User: What surface does this nanobody cover on its target, a NUDIX domain-containing protein from Bacillaceae?

Target: MKERSILQNPLVIQKSIHSPTANARCIPLADFIFKKRFGIEKNEGYKTNKRLAVRGILFQEGKILMVKSNLGDYKLPGGGVDDGEEDKEALIREIQEETGFRNCQVRQFAGEIVESHLDIYDPEATFEMTSRYYFCEWWGEKGGQQLDPYEEDQDFTPVWISVEKALAQNGKILGQTKKNTWIERENYVLDQLLNNVQTS

Starting nanobody: QVQLQESGGGLVQPGGSLRLSCAASGSIFDLFSMGWYRQTPGNQRELVATINPVDDTNYADSLKGRFTISRENAENTVYLQMNSLKPEDTAIYYCKYSPPGYGDRIISYWGQGTQVTVSS

A model of the two together, with the target as the first chain:
Amino acid sequence: MKERSILQNPLVIQKSIHSPTANARCIPLADFIFKKRFGIEKNEGYKTNKRLAVRGILFQEGKILMVKSNLGDYKLPGGGVDDGEEDKEALIREIQEETGFRNCQVRQFAGEIVESHLDIYDPEATFEMTSRYYFCEWWGEKGGQQLDPYEEDQDFTPVWISVEKALAQNGKILGQTKKNTWIERENYVLDQLLNNVQTS
Amino acid sequence: QVQLQESGGGLVQPGGSLRLSCAASGSIFDLFSMGWYRQTPGNQRELVATINPVDDTNYADSLKGRFTISRENAENTVYLQMNSLKPEDTAIYYCKYSPPGYGDRIISYWGQGTQVTVSS
């Protein structure tokens, strides 16, 4: 089997619209695609409650745009795709709502992660989240957040942070648990980004 | 199921102190944050303080260092030490227990609230 996309196609970080002096690296996006599954794979006897989410990878001046939650973890901005919405529409909306960054452009598809667990609200079902990741660019104005009730409950706060620092913080929090979490999902993505940025 | 037992509220004079506690029990998650919120009549609950799984704390700016949140790890209990209390601190104080929001669903638990009254 060939691992062409990992070894030959580093991530491309677009030139900053605020400053060209950052230590950003240019990474070809064409063949970089990740795919991963976390959590329980089984349960032929259970129904599956499914949700689709989109998440944005946006670099500027050597830092990545993330959202910090009240658990102390860093997440890539994004959220659920509404009925009748395309992935790009949903992602532009979610980035604006969660971070206030307007006029983001959705670029290359970066990958997909599926995670599943027993459904907390439906005792004989699994819950399955599919997260689709896209590289994004931003130029324009920043407004205020428009958080939904979940995001307010978790005190979502937008930050620019290095991939290394976000990965380290999420790792500290993962050290407090014996179970897979969405934090492990995000750290998988951050680790993919870190390895490819460093090799280009 | 997670149950929360709040205590420590009451009547206190301005300038006094109170210590609230909130013990979580039942089906405790490996990873969670806890916090305190307060509510006055006719207003939404507002953040007072939170503590995350690695003991980072966060406070409402308006409290100006008068309140301190802390956690007793062995007992799944958080405390709110409230010093230099003022009449405007009069509110119902709610404990919040926030396990991971797997799948972006709200699964936080709230206590029933404990009244704090600061009288002149």
């Amino acid at each position: 089997m060939k691992e062409r996309s990992i070894l030959q196609n580093p991530l491309v970080i677009q030139k900053s619209i605020h400053s060209p002096t950052a230590n950003a690296r240019c990474i070809p996006l064409a063949d970089f695609i990740f795919k991963k599954r976390f959590g329980i794979e089984k349960n032929e006897g259970y129904k599956t409650n499914k949700r689709l989410a989109v998440r944005g990878i946006l670099f500027q001046e050597g830092k990545i745009l993330m959202v910090k939650s009240n658990l102390g973890d860093y997440k890539l901005p994004g959220g659920g795709v509404d009925d009748g919405e395309e992935d790009k529409e949903a992602l532009i909306r979610e980035i604006q709502e969660e971070t206030g960054f307007r006029n983001c452009q959705v670029r290359q598809f970066a990958g997909e992660i599926v995670e599943s667990h027993l459904d907390i609200y439906d005792p004989e079902a699994t819950f399955e989240m599919t997260s689709r990741y896209y590289f994004c660019e931003w130029w324009g104005e920043k407004g205020g957040q428009q958080l939904d009730p979940y995001e307010e409950d978790q005190d979502f706060t937008p930050v620019w942070i290095s991939v290394e620092k976000a990965l380290a913080q999420n790792g500290k929090i993962l050290g407090q648990t014996k179970k897979n979490t969405w934090i492990e999902r995000e750290n998988y993505v951050l680790d993919q980004l870190l390895n490819n940025v460093q090799t280009s | 199921q997670v149950q929360l037992q709040e205590s420590g509220g009451g009547l206190v004079q301005p300038g006094g102190s109170l210590r609230l506690s909130c013990a979580a029990s039942g089906s405790i998650f490996d990873l969670f944050s806890m916090g305190w919120y307060r509510q006055t009549p006719g207003n939404q609950r507002e953040l007072v303080a939170t503590i995350n799984p690695v003991d980072d704390t966060n406070y409402a700016d308006s409290l100006k260092g008068r309140f301190t949140i802390s956690r007793e790890n062995a007992e799944n209990t958080v405390y709110l030490q409230m010093n230099s209390l003022k009449p405007e601190d009069t509110a119902i104080y709610y404990c919040k227990y926030s396990p991971p929001g797997y799948g972006d669903r709200i699964i936080s638990y709230w206590g029933q609230g404990t009244q704090v009254t600061v009288s002149s």

Model: It covers a patch of mixed greasy and polar residues. Its CDR1 and CDR2 loops meet the target's L71 and the stretch from Q169 to T177. CDR3 reaches the target's H117, D119, Y121, Y150, D153 and W182. Numbering runs sequentially along each chain, without an antibody scheme. All structures and changes in binding here are computed, not measured.

User: True or false: with F to R at position 32 and G to T at position 103, the nanobody no longer binds as well as the starting design.

Model: True, it is predicted to bind far less well. The binder's F32 only grazes the target's L71, and its G103 grazes R51 and M129, yet the variant has no reliable bound pose. A new charge beside leucine or a branched side chain in a tight turn could be responsible, but the effects can't be separated. The starting design remains the running best.

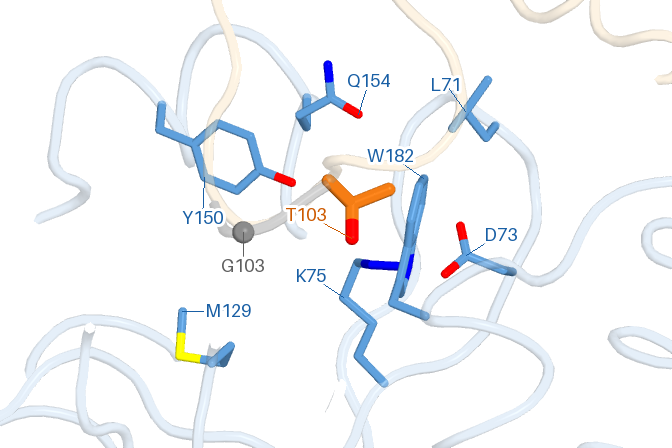
G to T at position 103, laid onto the earlier pose near the target's K75, M129 and W182, with the old side chain gray, the new one orange and target residues blue. Throughout, dashed lines are the polar contacts of just the one model drawn; the text counts only contacts that most of the models share.

User: Would P to Q at position 53, with I to Q at position 107, be a step backward?

Model: Yes, predicted binding worsens greatly, and the variant can't be placed with confidence. In the running best, the binder's P53 rests against the target's L71, and its I107 against Y121. Both substitutions put a flexible polar side chain at a greasy contact, though either might cause the loss. Neither is kept.

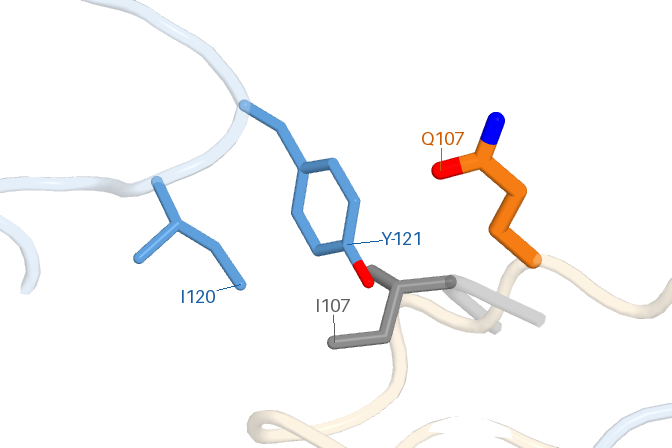
I to Q at position 107, beside the target's I120 and Y121.

User: Does F to N at position 32, with P to V at position 53, make the association less stable?

Model: No, the modelled association becomes more stable. The binder's N32 skims the target's L71, as F32 did, while V53 gives up proline's contact with L71 and lightly meets T177. Larger changes lie elsewhere. The binder's L31 gains the target's L71 and W182, and its S33 gains N70, while CDR3 loses some contact with H117, Y150 and Y121. The pair may let CDR1 settle more closely, but neither substitution can take the credit alone. This variant becomes the running best.

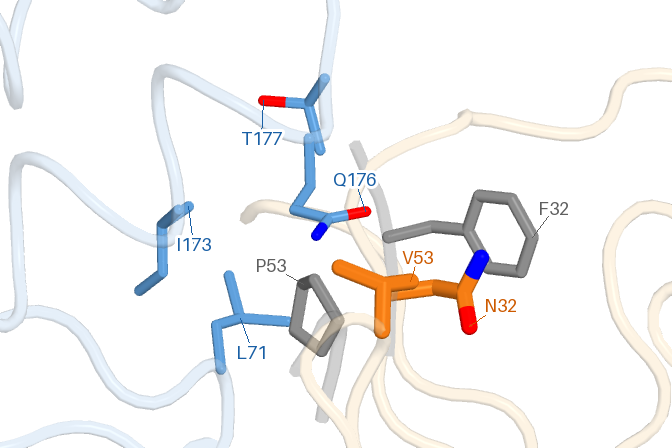
F to N at position 32 and P to V at position 53, with the target's L71, I173, Q176 and T177.

User: How's binding affected by G to L at position 101 and Y to L at position 102?

Model: Negatively, in the prediction. The binder's L101 sits more fully against the target's Y150 than glycine did. Its L102 loses tyrosine's hydrogen bond to the target's D119 and hardly reaches Y121. Those lost contacts need not be the cause, since replacing glycine can also restrict a loop's shape. The running best stands.

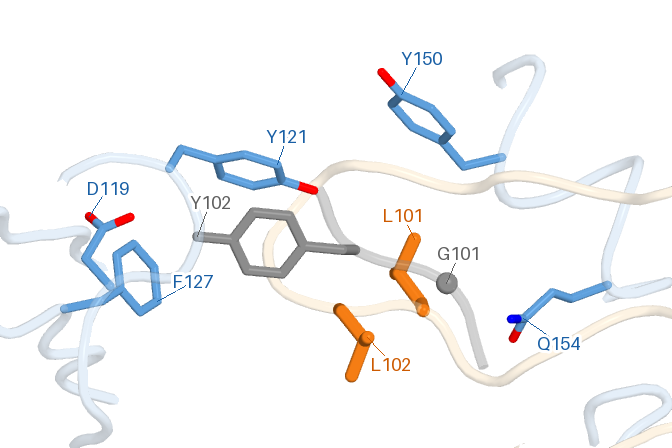
G to L at position 101 and Y to L at position 102, near the target's D119, Y121 and Y150.

User: Describe how the variant with L to N at position 31 binds compared with the running best.

Model: It is expected to bind about as well. The binder's L31 lies against the target's L71, T177 and W182. Asparagine keeps only T177 of these, but adds a hydrogen bond to N180. Elsewhere, the binder's N52, D56 and N58 gain polar contacts, while its V54 loses the target's Q176. In this pose, polar gains seem to offset the lost greasy contact. The substitution isn't carried forward.

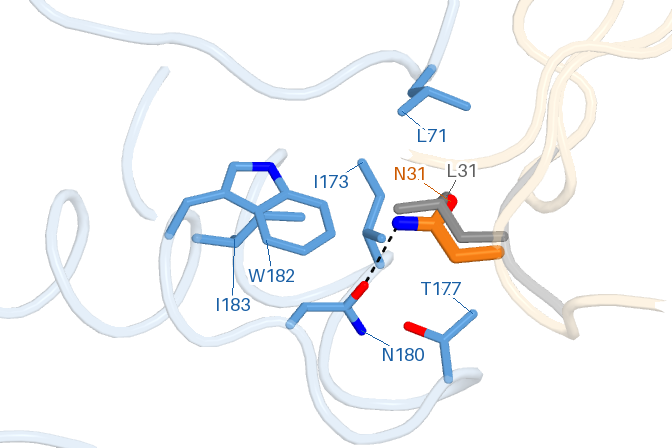
L to N at position 31, among the target's L71, T177, N180 and W182.

User: Does D to S at position 56 weaken the interaction?

Model: Yes, it greatly weakens the predicted interaction. The binder's D56 hydrogen bonds to the target's Q169, which the shorter serine scarcely reaches. Serine also removes a negative charge near the target's K172, so both reach and charge probably matter. A new contact between the binder's Y102 and the target's H117 doesn't compensate, and D56 stays.

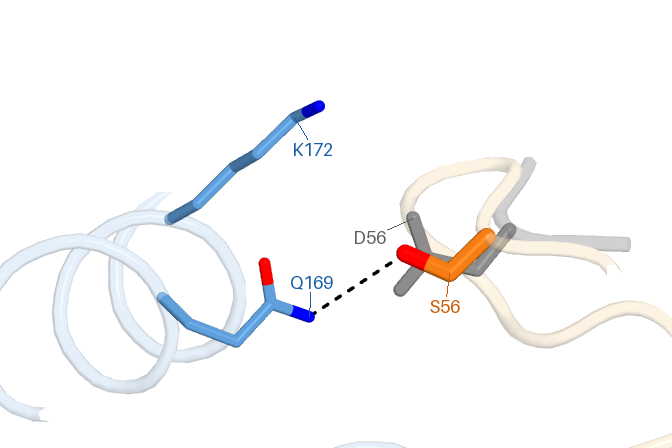
D to S at position 56, facing the target's Q169 and K172.

User: True or false: with Y to R at position 102 and R to K at position 105, the nanobody no longer binds as well as the running best.

Model: False; it is predicted to bind about as well. The binder's R102 replaces tyrosine's hydrogen bond to the target's D119 with a salt bridge and lies along Y121 and F127. Its K105 meets Y121 as arginine did. The new contacts look favorable, so they don't explain the level result. The running best is unchanged.

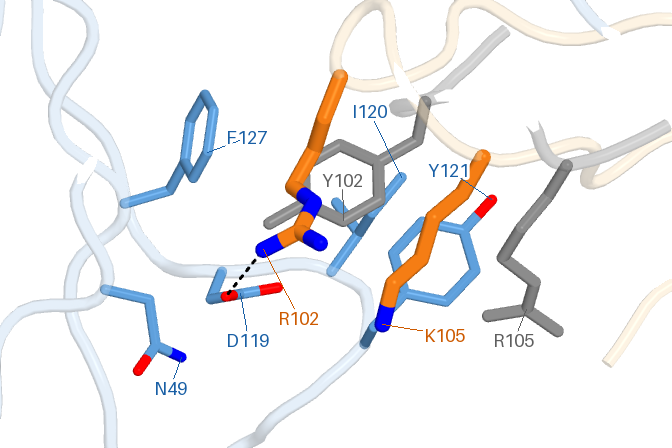
Y to R at position 102 and R to K at position 105, near the target's D119, Y121 and F127.

User: Would S to M at position 33, with V to A at position 54, be a step backward?

Model: Yes, computed binding worsens. The binder's S33 fits against the target's N70, whereas the longer methionine only brushes N70 and L71. Its V54 spans the target's K172, I173 and Q176, but alanine reaches only K172. The binder's K96 also loses its hydrogen bond to the backbone of the target's D153. One side chain may be too long and the other too short, though their shares are unknown. Both are dropped.

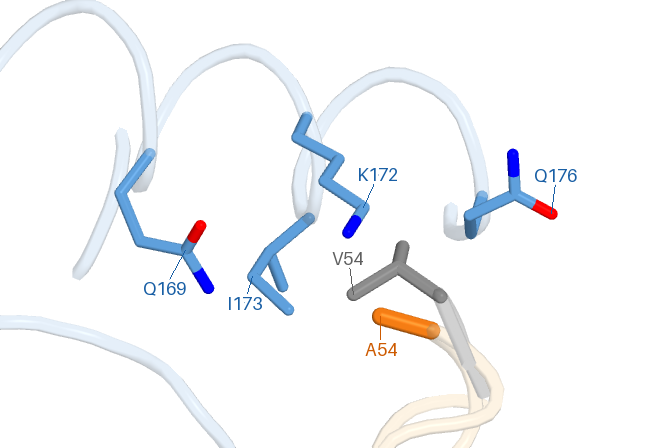
V to A at position 54, beside the target's K172, I173 and Q176.

User: Does Y to F at position 102 make the association less stable?

Model: No, predicted stability is about the same. Without its hydroxyl, the binder's ring loses the hydrogen bond to the target's D119, and it trades Y121 for H117 and I120. That bond appears dispensable here, perhaps because the ring finds other surface to cover. The running best keeps Y102.

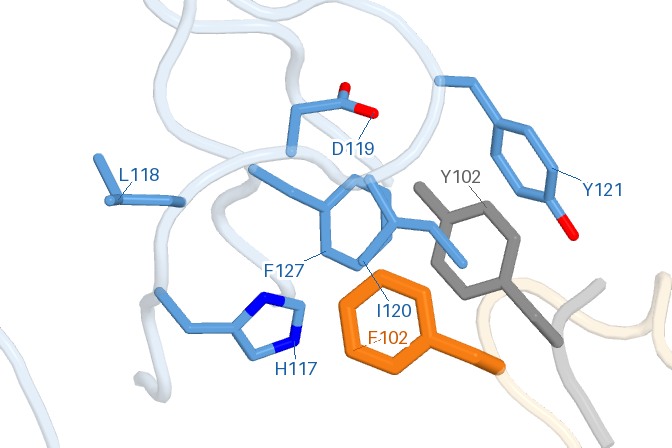
Y to F at position 102, among the target's H117, D119, I120 and Y121.

User: How's binding affected by Y to L at position 102 and R to N at position 105?

Model: It isn't, really, according to the prediction. The binder's L102 loses the bond to the target's D119 and just grazes Y121, while N105 has no lasting contact where arginine met Y121. Elsewhere, gains and losses are mixed. This pose apparently depends little on either side chain. That casts suspicion on leucine at position 101 in the earlier pair, without proving it responsible. Nothing is carried forward.

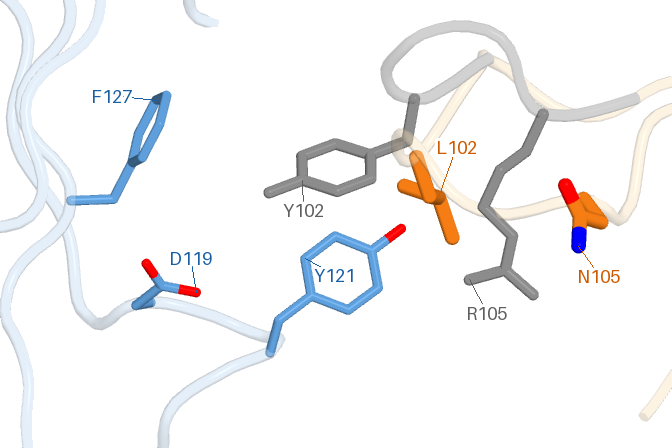
Y to L at position 102 and R to N at position 105, near the target's D119, Y121 and F127.

User: Describe how the variant with D to G at position 30 binds compared with the running best.

Model: It is predicted to bind more weakly. The binder's D30 nestles against the target's T177 and K178 and hydrogen bonds to the K178 backbone. Glycine retains only a faint contact with T177. It probably removes an anchor and may loosen CDR1, so D30 stays.

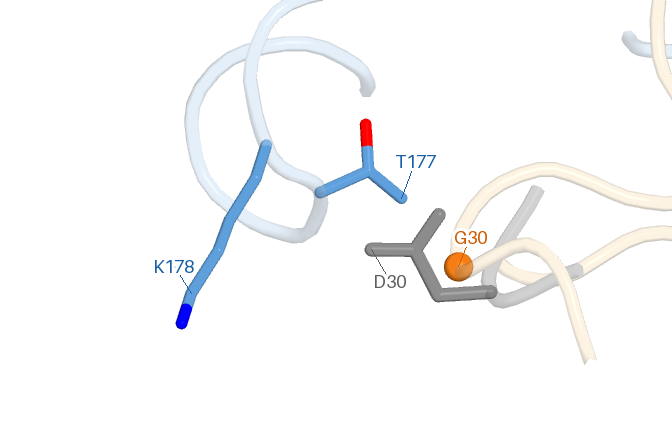
D to G at position 30, next to the target's T177 and K178.

User: Does N to T at position 32 weaken the interaction?

Model: Yes, the modelled interaction is far weaker, with no trustworthy pose. The binder's N32 makes only glancing contact with the target's L71, so contacts don't explain this. Nor does size, since the starting design accommodates phenylalanine. Threonine's branching next to the backbone may disturb the shape of CDR1. N32 is retained.

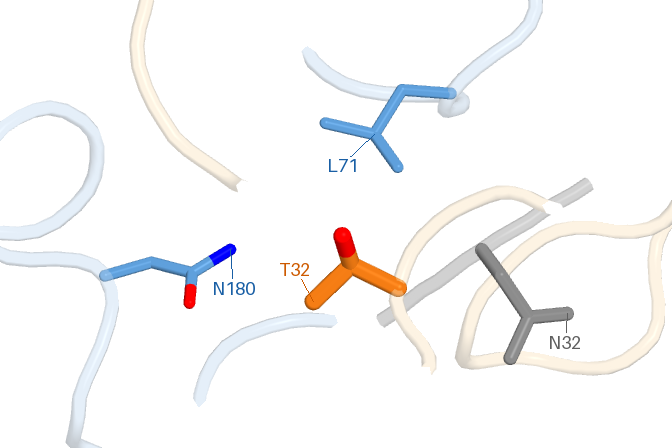
N to T at position 32, near the target's L71 and N180.

User: True or false: with P to Q at position 99, the nanobody no longer binds as well as the running best.

Model: False; it is predicted to bind better. The binder's P99 grazes the target's L71 and Q154, and glutamine grazes only L71, but the pose shifts. The binder's F29 gains the target's K179 and T181, and its D30 hydrogen bonds to T177. Meanwhile its L31 leaves L71 and W182, and its R105 leaves Y121. Removing proline's backbone constraint plausibly lets the nanobody reseat itself. This is the new running best.

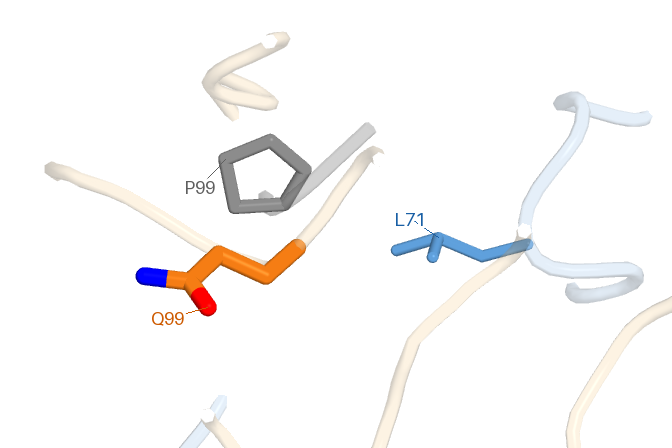
P to Q at position 99, beside the target's L71.

User: Would L to N at position 31 be a step backward on this running best?

Model: Yes, predicted binding worsens sharply. The binder's L31 now rests on the target's I173 and T177, and asparagine merely brushes L71 and I173. Its neighbors suffer too: F29 loses the target's T181, and D30 loses T177. The bond to the target's N180 that accompanied this substitution before is absent, which may be why it is tolerated in one pose and costly in the other. L31 stays.

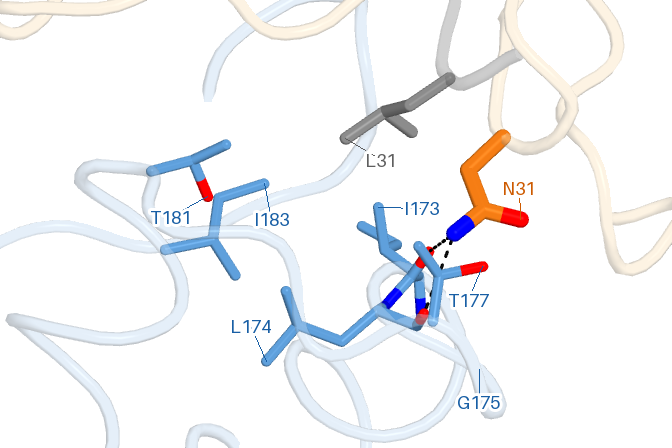
L to N at position 31, near the target's I173, T177 and T181.

User: Does Y to R at position 102, on its own, make the association less stable?

Model: No, the computed association becomes more stable. Like tyrosine, the binder's R102 lies along the target's I120, Y121 and F127, but it adds H117 and turns the D119 hydrogen bond into a salt bridge. The binder's G103 gains a backbone hydrogen bond to H117, and its D104 trades a hydrogen bond to the target's K75 for a salt bridge, though its S98 loses a bond to N70. Arginine seems to suit an acid surrounded by rings, offering both charge and a flat face. The earlier level result with arginine involves another pose and lysine at position 105, and either could explain the difference. The substitution is kept.

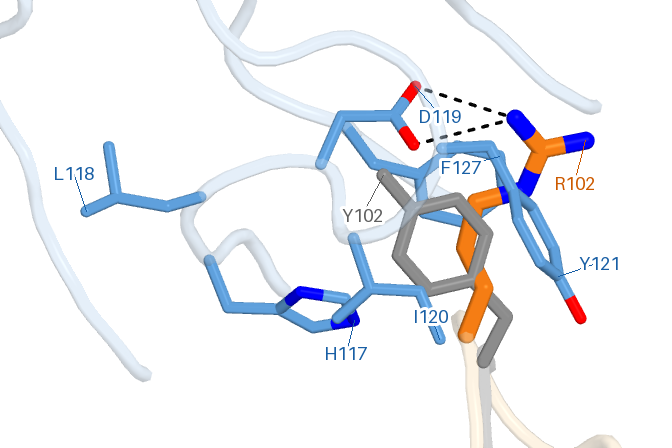
Y to R at position 102, among the target's H117, D119, I120, Y121 and F127.

User: Which design is best overall?

Model: That last variant, which is predicted to bind far better than the start and has a confidently modelled interface. It carries F to N at position 32, P to V at position 53, P to Q at position 99 and Y to R at position 102.

Final nanobody: QVQLQESGGGLVQPGGSLRLSCAASGSIFDLNSMGWYRQTPGNQRELVATINVVDDTNYADSLKGRFTISRENAENTVYLQMNSLKPEDTAIYYCKYSQPGRGDRIISYWGQGTQVTVSS

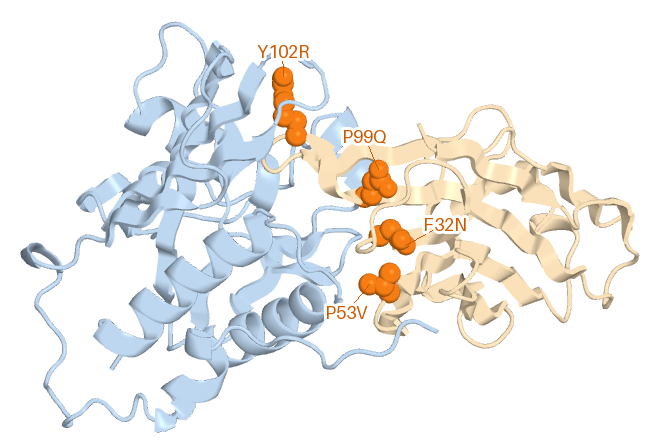
The final complex, with the target pale blue, the binder pale orange and side chains that differ from the start as orange spheres.

User: What does this target want from a binder?

Model: Along the target's Q169 to T177 stretch, the predictions favor aspartates at binder positions 30 and 56 for hydrogen bonding, with leucine at 31 against I173 and T177 in the final pose. Valine at 54 and a small serine at 33 also look suitable, though they are only changed together. In CDR3, the predictions favor glutamine over proline at 99 and, with that in place, arginine at 102 facing the target's D119.

The final model also pairs the binder's K96 with the target's D153, and its D104 with R55, K75 and R185. Its P100 and I106 cover the target's L71 and W182. No substitution tests these positions, but they suggest keeping complementary charges around a greasy center.

The predictions argue against trimming the aspartates at 30 and 56, or putting threonine at 32. With less certainty, they disfavor replacing the glycines at 101 and 103, arginine at 32, and glutamine at 53 or 107. Even a residue with little target contact can matter, and a substitution tolerated in one pose needs checking again when the pose moves.